Biochemist: The target is the phage ABA sandwich domain-containing protein from Rhizobium mongolense.

Target sequence: MTLEEIIQRLESATGPDRTLDVEIALAVGYQRRAANSADTEQRVVWIRPDGSLPQKIPFFTAAVDDALALVMRIAPDKSGGFSWESGVGSAKLGESQYVQSVTPAIALCIAALKHKAYTGT

Starting minibinder sequence: MESEGFRITARVDPEKKLIILKVYSKKHGGIELDFEFMGNSTLEEAKEFVEFHFKQLQKRTGIPKEELEEALEEAFEKLKEAFEEYEELEQ

Predicted starting complex, target first:
Amino acid sequence: MTLEEIIQRLESATGPDRTLDVEIALAVGYQRRAANSADTEQRVVWIRPDGSLPQKIPFFTAAVDDALALVMRIAPDKSGGFSWESGVGSAKLGESQYVQSVTPAIALCIAALKHKAYTGT
Amino acid sequence: MESEGFRITARVDPEKKLIILKVYSKKHGGIELDFEFMGNSTLEEAKEFVEFHFKQLQKRTGIPKEELEEALEEAFEKLKEAFEEYEELEQ
Repeated sequence: MTLEEIIQRLESATGPDRTLDVEIALAVGYQRRAANSADTEQRVVWIRPDGSLPQKIPFFTAAVDDALALVMRIAPDKSGGFSWESGVGSAKLGESQYVQSVTPAIALCIAALKHKAYTGT
Repeated sequence: MESEGFRITARVDPEKKLIILKVYSKKHGGIELDFEFMGNSTLEEAKEFVEFHFKQLQKRTGIPKEELEEALEEAFEKLKEAFEEYEELEQ
């Protein structure tokens, strides 16, 4: 899935989406490997961009802390913030336009990935 | 008077490098606005973000303009204190 396709799906999302979490992880440098076939009760092994092995990929679209970590990894030099009021999340990175979504986690994901697309990182 | 108005708090989370502002009003239907700012944000950027959301709040709720302006002024003071605290901790 292209970065543009991921952004478009996030913009139309109505809630957390684990398939989008997987696609976000792949887009930002997570690697997916098949489990060792000799021990093959494990389905998939994930490798973070720094080479470490998480138990599972982050819940980018569901958890604000995971979405914020994504922002800090993709745009470490950008300022910004987010807010939440019932039914609406909002985010802004630097001089970008405000991003609004059903939750602040999804708003942060959109803002981060648009920054990545703009900078080509 | 103000006992039923807005309750505004700010704090620093140095581990997450965040500056956090919480705005709550039971009087106006249980309004709760949470703001979190990355520590490399400027006070001016944070003020602008909070003001934007207070203007949105004014449009949709009809809360008296004067009451919102007082709350916003308190929010700005709390933000200034929190940003100063963050800068000291970063030293």

Structural biologist: All structures and binding effects here are computed predictions, not experimental measurements.

Biochemist: What does p.Lys16Glu + p.Glu45Asp do to the binder? Its loop residue Lys16 forms a salt bridge with target Asp65, and Glu45, in its first helix, hydrogen-bonds to target Ser79.

Structural biologist: Predicted binding is reduced, so the starting design stays. The model cannot place this candidate reliably. Glu16 may repel target Asp65, and the shorter Asp45 may fall short of its partner.

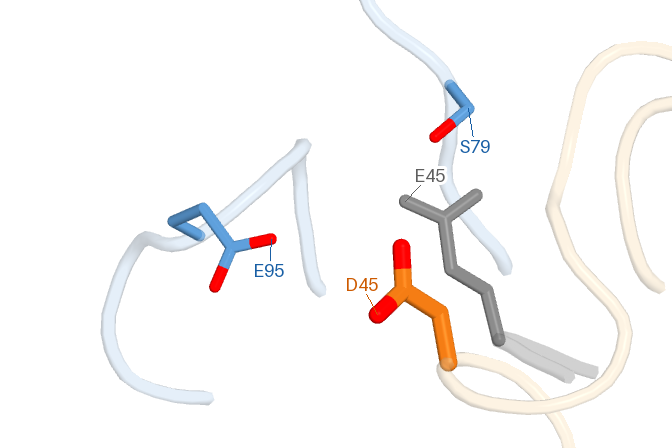
The change p.Glu45Asp near target Ser79 and Glu95, with the old side chain gray, the new one orange and target residues blue. Only one of the repeated predictions is pictured each time, with dashes for its possible hydrogen bonds; the text follows the consensus of the predictions, so the two can differ.

Biochemist: And p.Met38Lys + p.Phe49Lys + p.Leu57Lys? Met38, on the binder's third strand, rests against target Leu68, Val71, Ser79 and Gly80. In the first helix, Phe49 covers target Gly81, Phe82 and Tyr98, while Leu57 grazes target Glu85.

Structural biologist: Computed binding goes down relative to the start. No dependable complex emerges, but burying charges against largely nonpolar surfaces is probably costly.

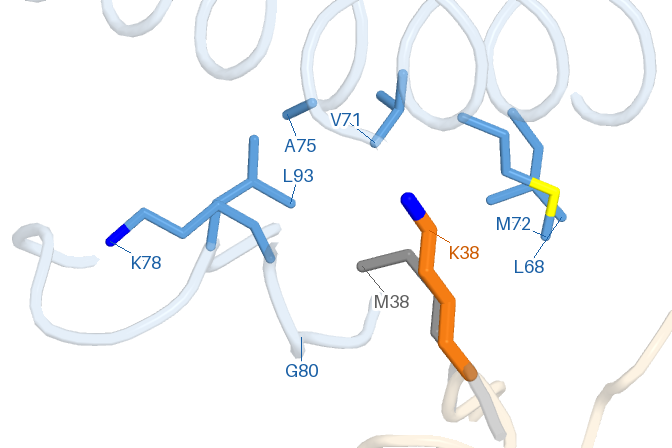
The change p.Met38Lys, overlaid on the earlier design's pose, with target Leu68, Val71 and Met72.

Biochemist: What about p.Leu33Arg? Binder Leu33, on the third strand, lies against target Glu85.

Structural biologist: Predicted binding is greatly improved, making this the best design so far. Arg33 forms a salt bridge with target Glu85, contacts Trp84 and hydrogen-bonds to Ser83. Binder Asp34 also gains a backbone hydrogen bond to that serine. A positive side chain likely suits this acidic spot better than a hydrocarbon.

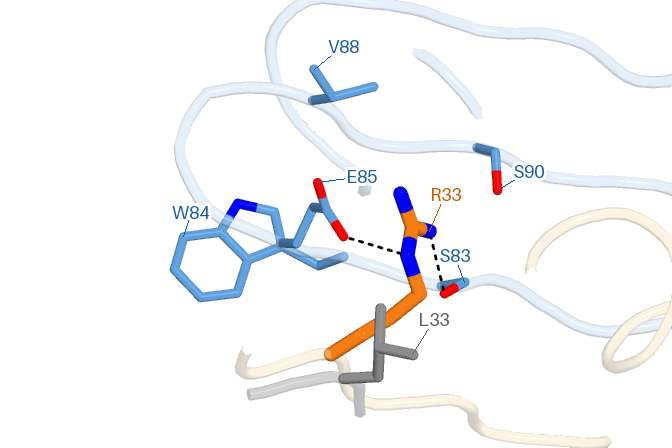
The change p.Leu33Arg beside target Ser83, Trp84 and Glu85.

Biochemist: With Arg33 carried forward, how does p.Lys16Glu + p.Leu18Ile fare? Binder Lys16 pairs with target Asp65, and Leu18, on the second strand, touches target Leu68.

Structural biologist: It is much less likely to bind, by the model, and its placement is uncertain. Charge reversal is again a suspect, though isoleucine's different branching could contribute.

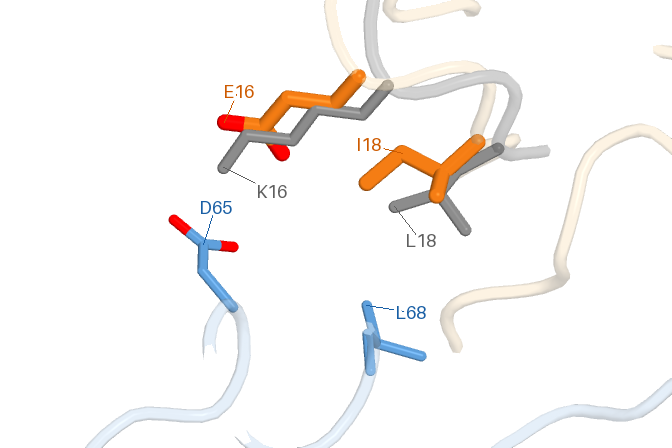
The changes p.Lys16Glu + p.Leu18Ile with target Asp65 and Leu68.

Biochemist: And p.Phe49Leu? In the best design so far, Phe49 spans target Gly81, Phe82, Ser83, Ala91, Lys92 and Tyr98.

Structural biologist: That is a large predicted loss, with no trustworthy structure to inspect. Leucine is still hydrophobic, which suggests that this patch of target sheet needs the breadth of the flat phenyl ring.

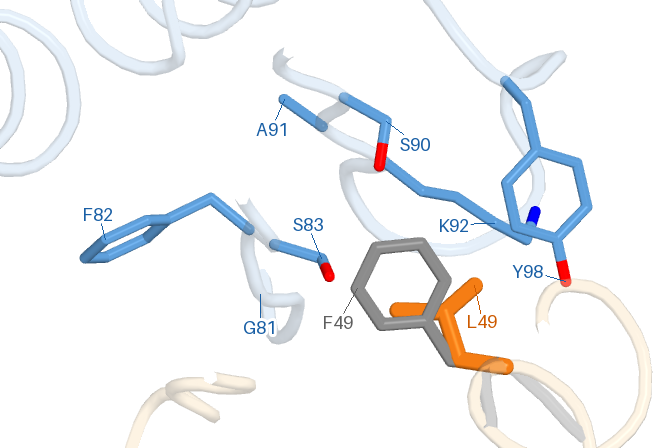
The change p.Phe49Leu, overlaid on the earlier design's pose, with target Gly81, Phe82, Lys92 and Tyr98.

Biochemist: What happens with p.Asp34Ala + p.Gln56Tyr? Binder Asp34 makes backbone hydrogen bonds with target Ser83 and Trp84, while Gln56, in the first helix, brushes target Gln100.

Structural biologist: Computed binding goes down sharply, and the docking is unresolved. Alanine can make the same backbone bonds, so those contacts don't explain it. The bulky tyrosine might fit poorly.

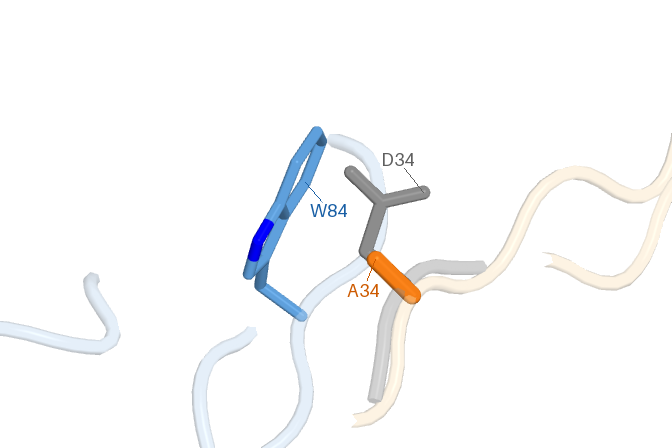
The change p.Asp34Ala next to target Trp84.

Biochemist: How about p.Arg60Met? Arg60 reaches from the binder's first helix to form a salt bridge with target Glu85.

Structural biologist: It is expected to reduce affinity greatly. Met60 makes no lasting target contact, and binder Arg33 and Asp34 lose their hydrogen bonds to target Ser83. Binder Phe37 and His53 gain packing against target Gly81 and Tyr98, respectively, but apparently cannot make up for the missing positive charge.

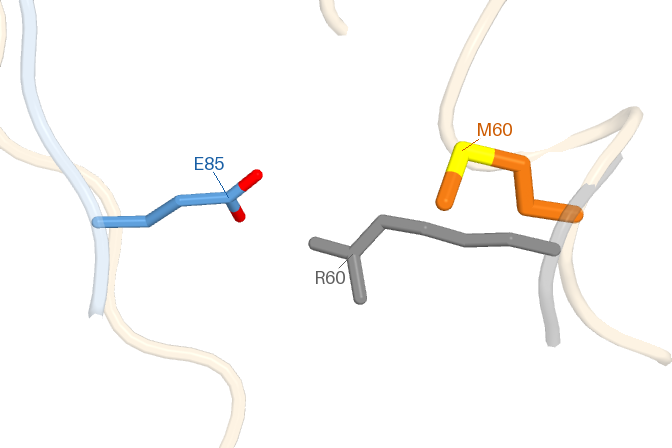
The change p.Arg60Met near target Glu85.

Biochemist: And p.Asp34Ile + p.Glu45Leu + p.Glu48Leu? Binder Asp34 bonds through its backbone to target Ser83 and Trp84, Glu45 bonds to target Ser79, and its helix neighbor Glu48 skims target Tyr98.

Structural biologist: Predicted binding is strongly reduced, leaving no clear arrangement. Leucine cannot supply the side-chain hydrogen bond to target Ser79, although any of these swaps from acidic to hydrophobic could be responsible.

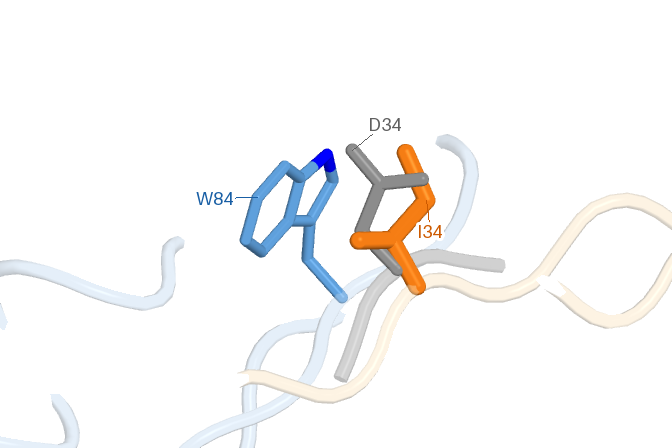
The change p.Asp34Ile beside target Trp84.

Biochemist: What of p.Phe37His + p.Phe49Gln + p.Phe52Leu? Binder Phe37, on the third strand, lightly touches target Gly80 and Gly81. Phe49 covers the target's sheet, and Phe52, a helical turn along, meets target Tyr98.

Structural biologist: This candidate is far less likely to bind, by the model. Its contacts cannot be read reliably, but removing the phenyl rings plausibly dismantles the packing around target Gly81 and Tyr98.

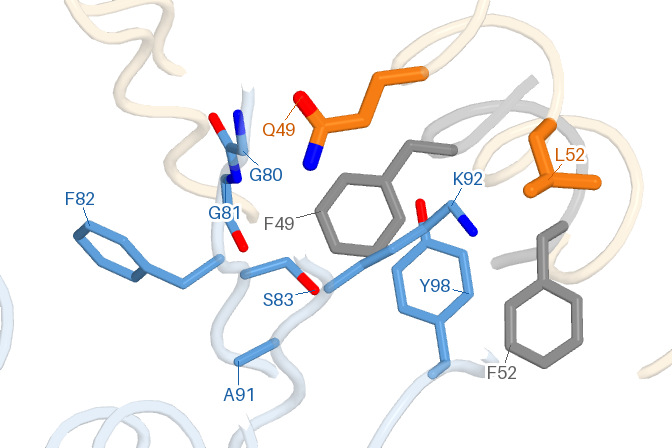
The changes p.Phe49Gln + p.Phe52Leu with target Gly81, Phe82 and Tyr98.

Biochemist: And p.Phe35Trp + p.Phe52Leu? Binder Phe35, on the third strand, sits against target Ser83, and Phe52 against target Tyr98.

Structural biologist: A large predicted loss follows, without a settled binding geometry. Tryptophan may be too bulky, or leucine may cover the target's tyrosine less well than a ring does.

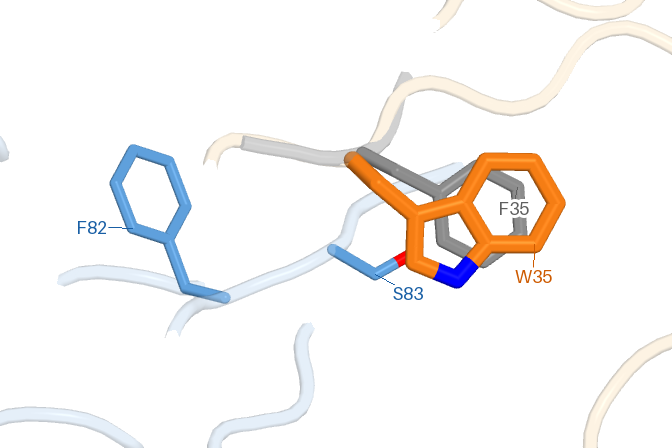
The change p.Phe35Trp near target Phe82 and Ser83.

Biochemist: How does p.Phe52Asn + p.Arg60Trp compare? Those binder residues supply packing against target Tyr98 and a salt bridge to target Glu85.

Structural biologist: Computed binding goes down steeply. The complex is too uncertain to interpret, but giving up both an aromatic contact and a charge pair is a reasonable explanation.

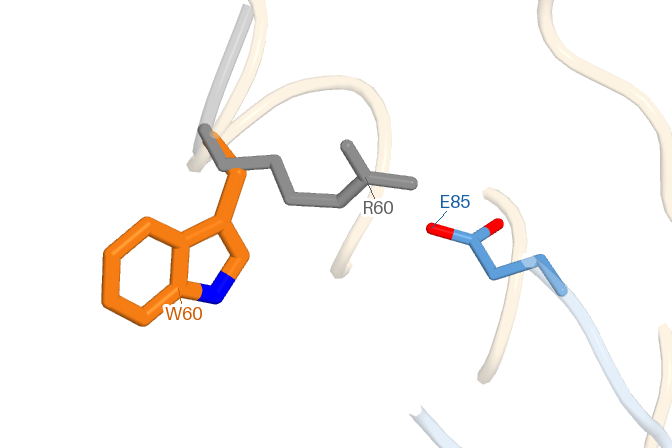
The change p.Arg60Trp, overlaid on the earlier design's pose, with target Glu85.

Biochemist: What about p.Glu36Ser + p.Met38Phe? Binder Glu36 touches target Phe82 and pairs with its backbone. Binder Met38 pairs with target Gly80 and now contacts Val71, Met72 and Ser79.

Structural biologist: Predicted binding is improved, and both changes join Arg33 in the best design so far. The backbone bonds persist, while Phe38 additionally reaches target Leu68, Gly81, Phe82 and Leu93. Binder Leu18 also gains contact with target Phe82. The ring probably fills this hydrophobic pocket better, though Ser36's contribution cannot be separated.

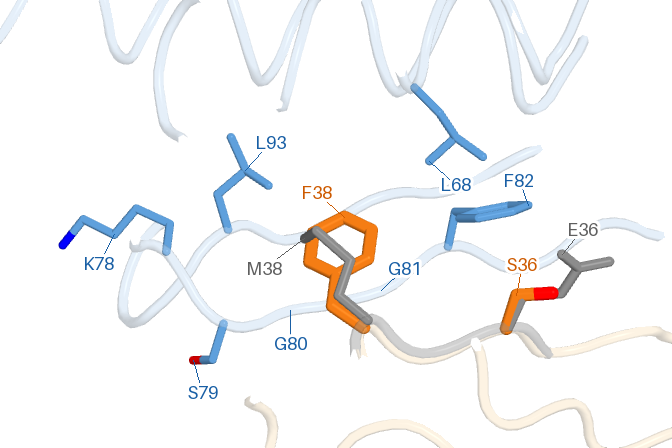
The changes p.Glu36Ser + p.Met38Phe with target Leu68, Gly80, Phe82 and Leu93.

Biochemist: On that background, what does p.Phe52Tyr do? Binder Phe52 still leans on target Tyr98.

Structural biologist: Predicted binding is essentially unchanged, so the change is not kept. Tyr52 retains the packing and hydrogen-bonds to target Gln100, while binder Leu18 loses contact with target Phe82. The new bond may only repay the cost of taking the hydroxyl out of water.

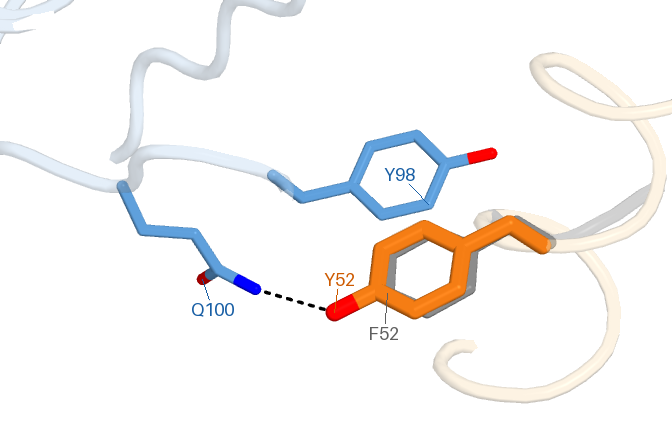
The change p.Phe52Tyr beside target Tyr98 and Gln100.

Biochemist: And p.Phe35Trp + p.Glu45Gln? Binder Phe35 contacts target Ser83, and Glu45 hydrogen-bonds to target Ser79.

Structural biologist: The pair is expected to reduce affinity substantially. Both new residues keep those contacts, but binder Arg33 and His53 lose hydrogen bonds to target Ser83 and Ser90, and binder Asn40 loses its packing against target Ser79. Tryptophan may disturb its neighbors, although the lost charge could matter too.

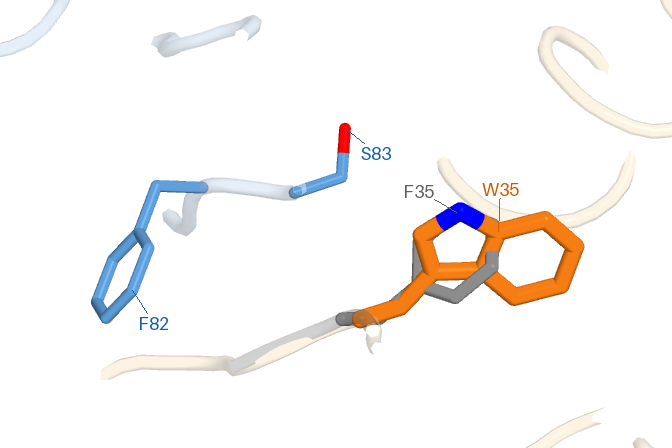
The change p.Phe35Trp with target Phe82 and Ser83.

Biochemist: How about p.Phe37Tyr? Binder Phe37 makes only glancing contact with target Gly80 and Gly81.

Structural biologist: Computed binding goes down markedly. Tyr37 touches the same glycines just as lightly, and binder Phe49 loses contact with target Lys92. Such small differences don't readily explain the drop.

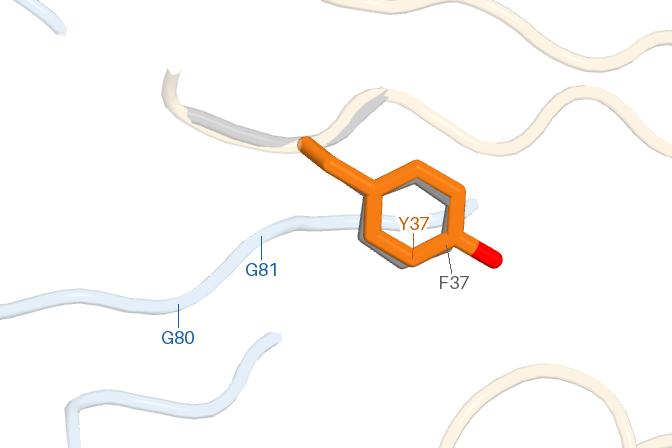
The change p.Phe37Tyr near target Gly80 and Gly81.

Biochemist: What happens with p.Lys16Glu + p.Asn40Leu + p.Phe49His? Binder Lys16 pairs with target Asp65, and Phe49 covers the target's sheet. Asn40, in a binder loop, bonds to target Asp77's backbone and touches Ser79.

Structural biologist: The predicted loss is large. Glu16 has no stable target partner, Leu40 touches target Asp77 without the hydrogen bond, and His49 keeps only target Lys92 and Tyr98. Binder Leu18 also leaves target Phe82. Several anchors seem to weaken together.

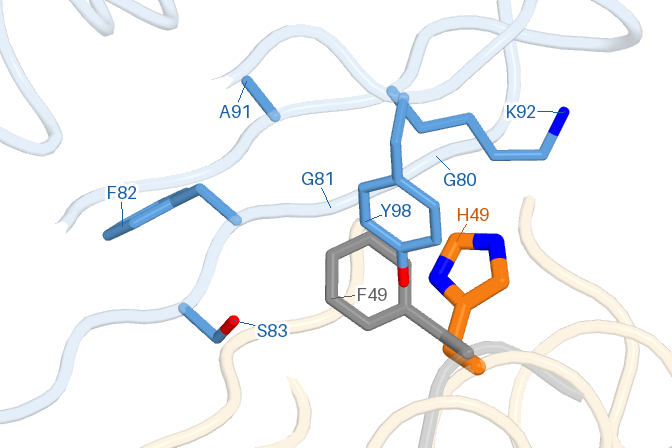
The change p.Phe49His with target Gly81, Phe82, Ser83, Lys92 and Tyr98.

Biochemist: And p.Phe52Tyr + p.His53Lys + p.Glu67Asp? Binder Phe52 meets target Tyr98, and neighboring His53 hydrogen-bonds to target Ser90. Glu67, in the binder's second helix, has no consistent target contact.

Structural biologist: Computed binding goes up, and all three are kept. Lys53 forms a salt bridge with target Glu85 and hydrogen-bonds to Ser90 and Gln100. Tyr52 stays on target Tyr98, Asp67 remains unengaged, and Arg33 loses its bond to target Ser83. Since p.Phe52Tyr alone makes little difference, Lys53 is a plausible contributor, though no candidate isolates it.

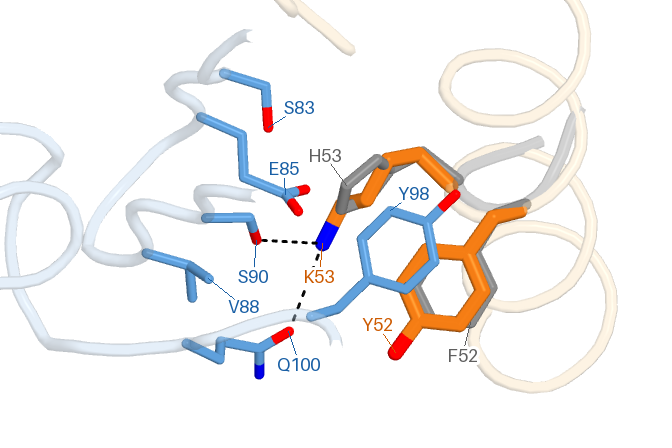
The changes p.Phe52Tyr + p.His53Lys with target Glu85, Ser90, Tyr98 and Gln100.

Biochemist: Which design is best overall?

Structural biologist: The one carrying p.Leu33Arg + p.Glu36Ser + p.Met38Phe + p.Phe52Tyr + p.His53Lys + p.Glu67Asp. Its predicted binding is greatly improved over the start, and its interface is confidently modelled.

Final sequence: MESEGFRITARVDPEKKLIILKVYSKKHGGIERDFSFFGNSTLEEAKEFVEYKFKQLQKRTGIPKEDLEEALEEAFEKLKEAFEEYEELEQ

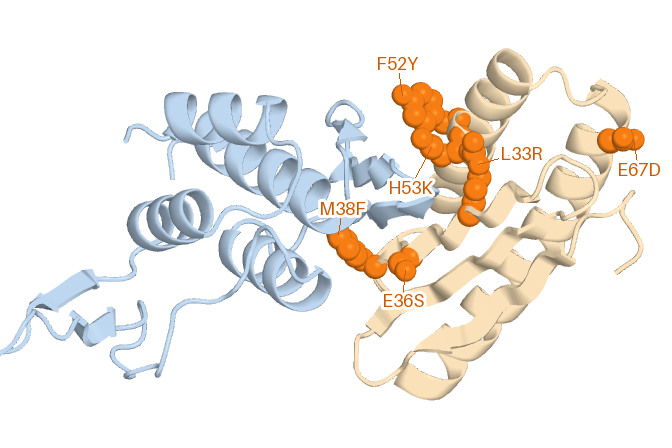
The whole final complex, with the target pale blue, the binder pale orange and side chains that differ from the start as orange spheres.

Biochemist: So what does this target want from a binder?

Structural biologist: The predictions favor a binder strand whose positions 34, 36 and 38 pair with the backbones of target Trp84, Phe82 and Gly80. They favor positive charge around target Glu85, from binder Arg33, Arg60 and probably Lys53, and apparently Lys16 opposite target Asp65.

They also favor aromatic packing: binder Phe38 in the pocket lined by target Leu68, Val71, Met72 and Leu93, binder Phe49 across the sheet, and phenylalanine or tyrosine at binder position 52 against target Tyr98. The binder's polar Asn40, Ser41 and Glu45 add hydrogen bonds to target Asp77, Gly80 and Ser79.

The clearest changes to avoid are p.Phe49Leu, p.Arg60Met and p.Phe37Tyr, each a large predicted loss alone. Glutamate at binder position 16, tryptophan at 35 and replacements of Asp34 or Glu45 also look unfavorable, though they appear only in combinations.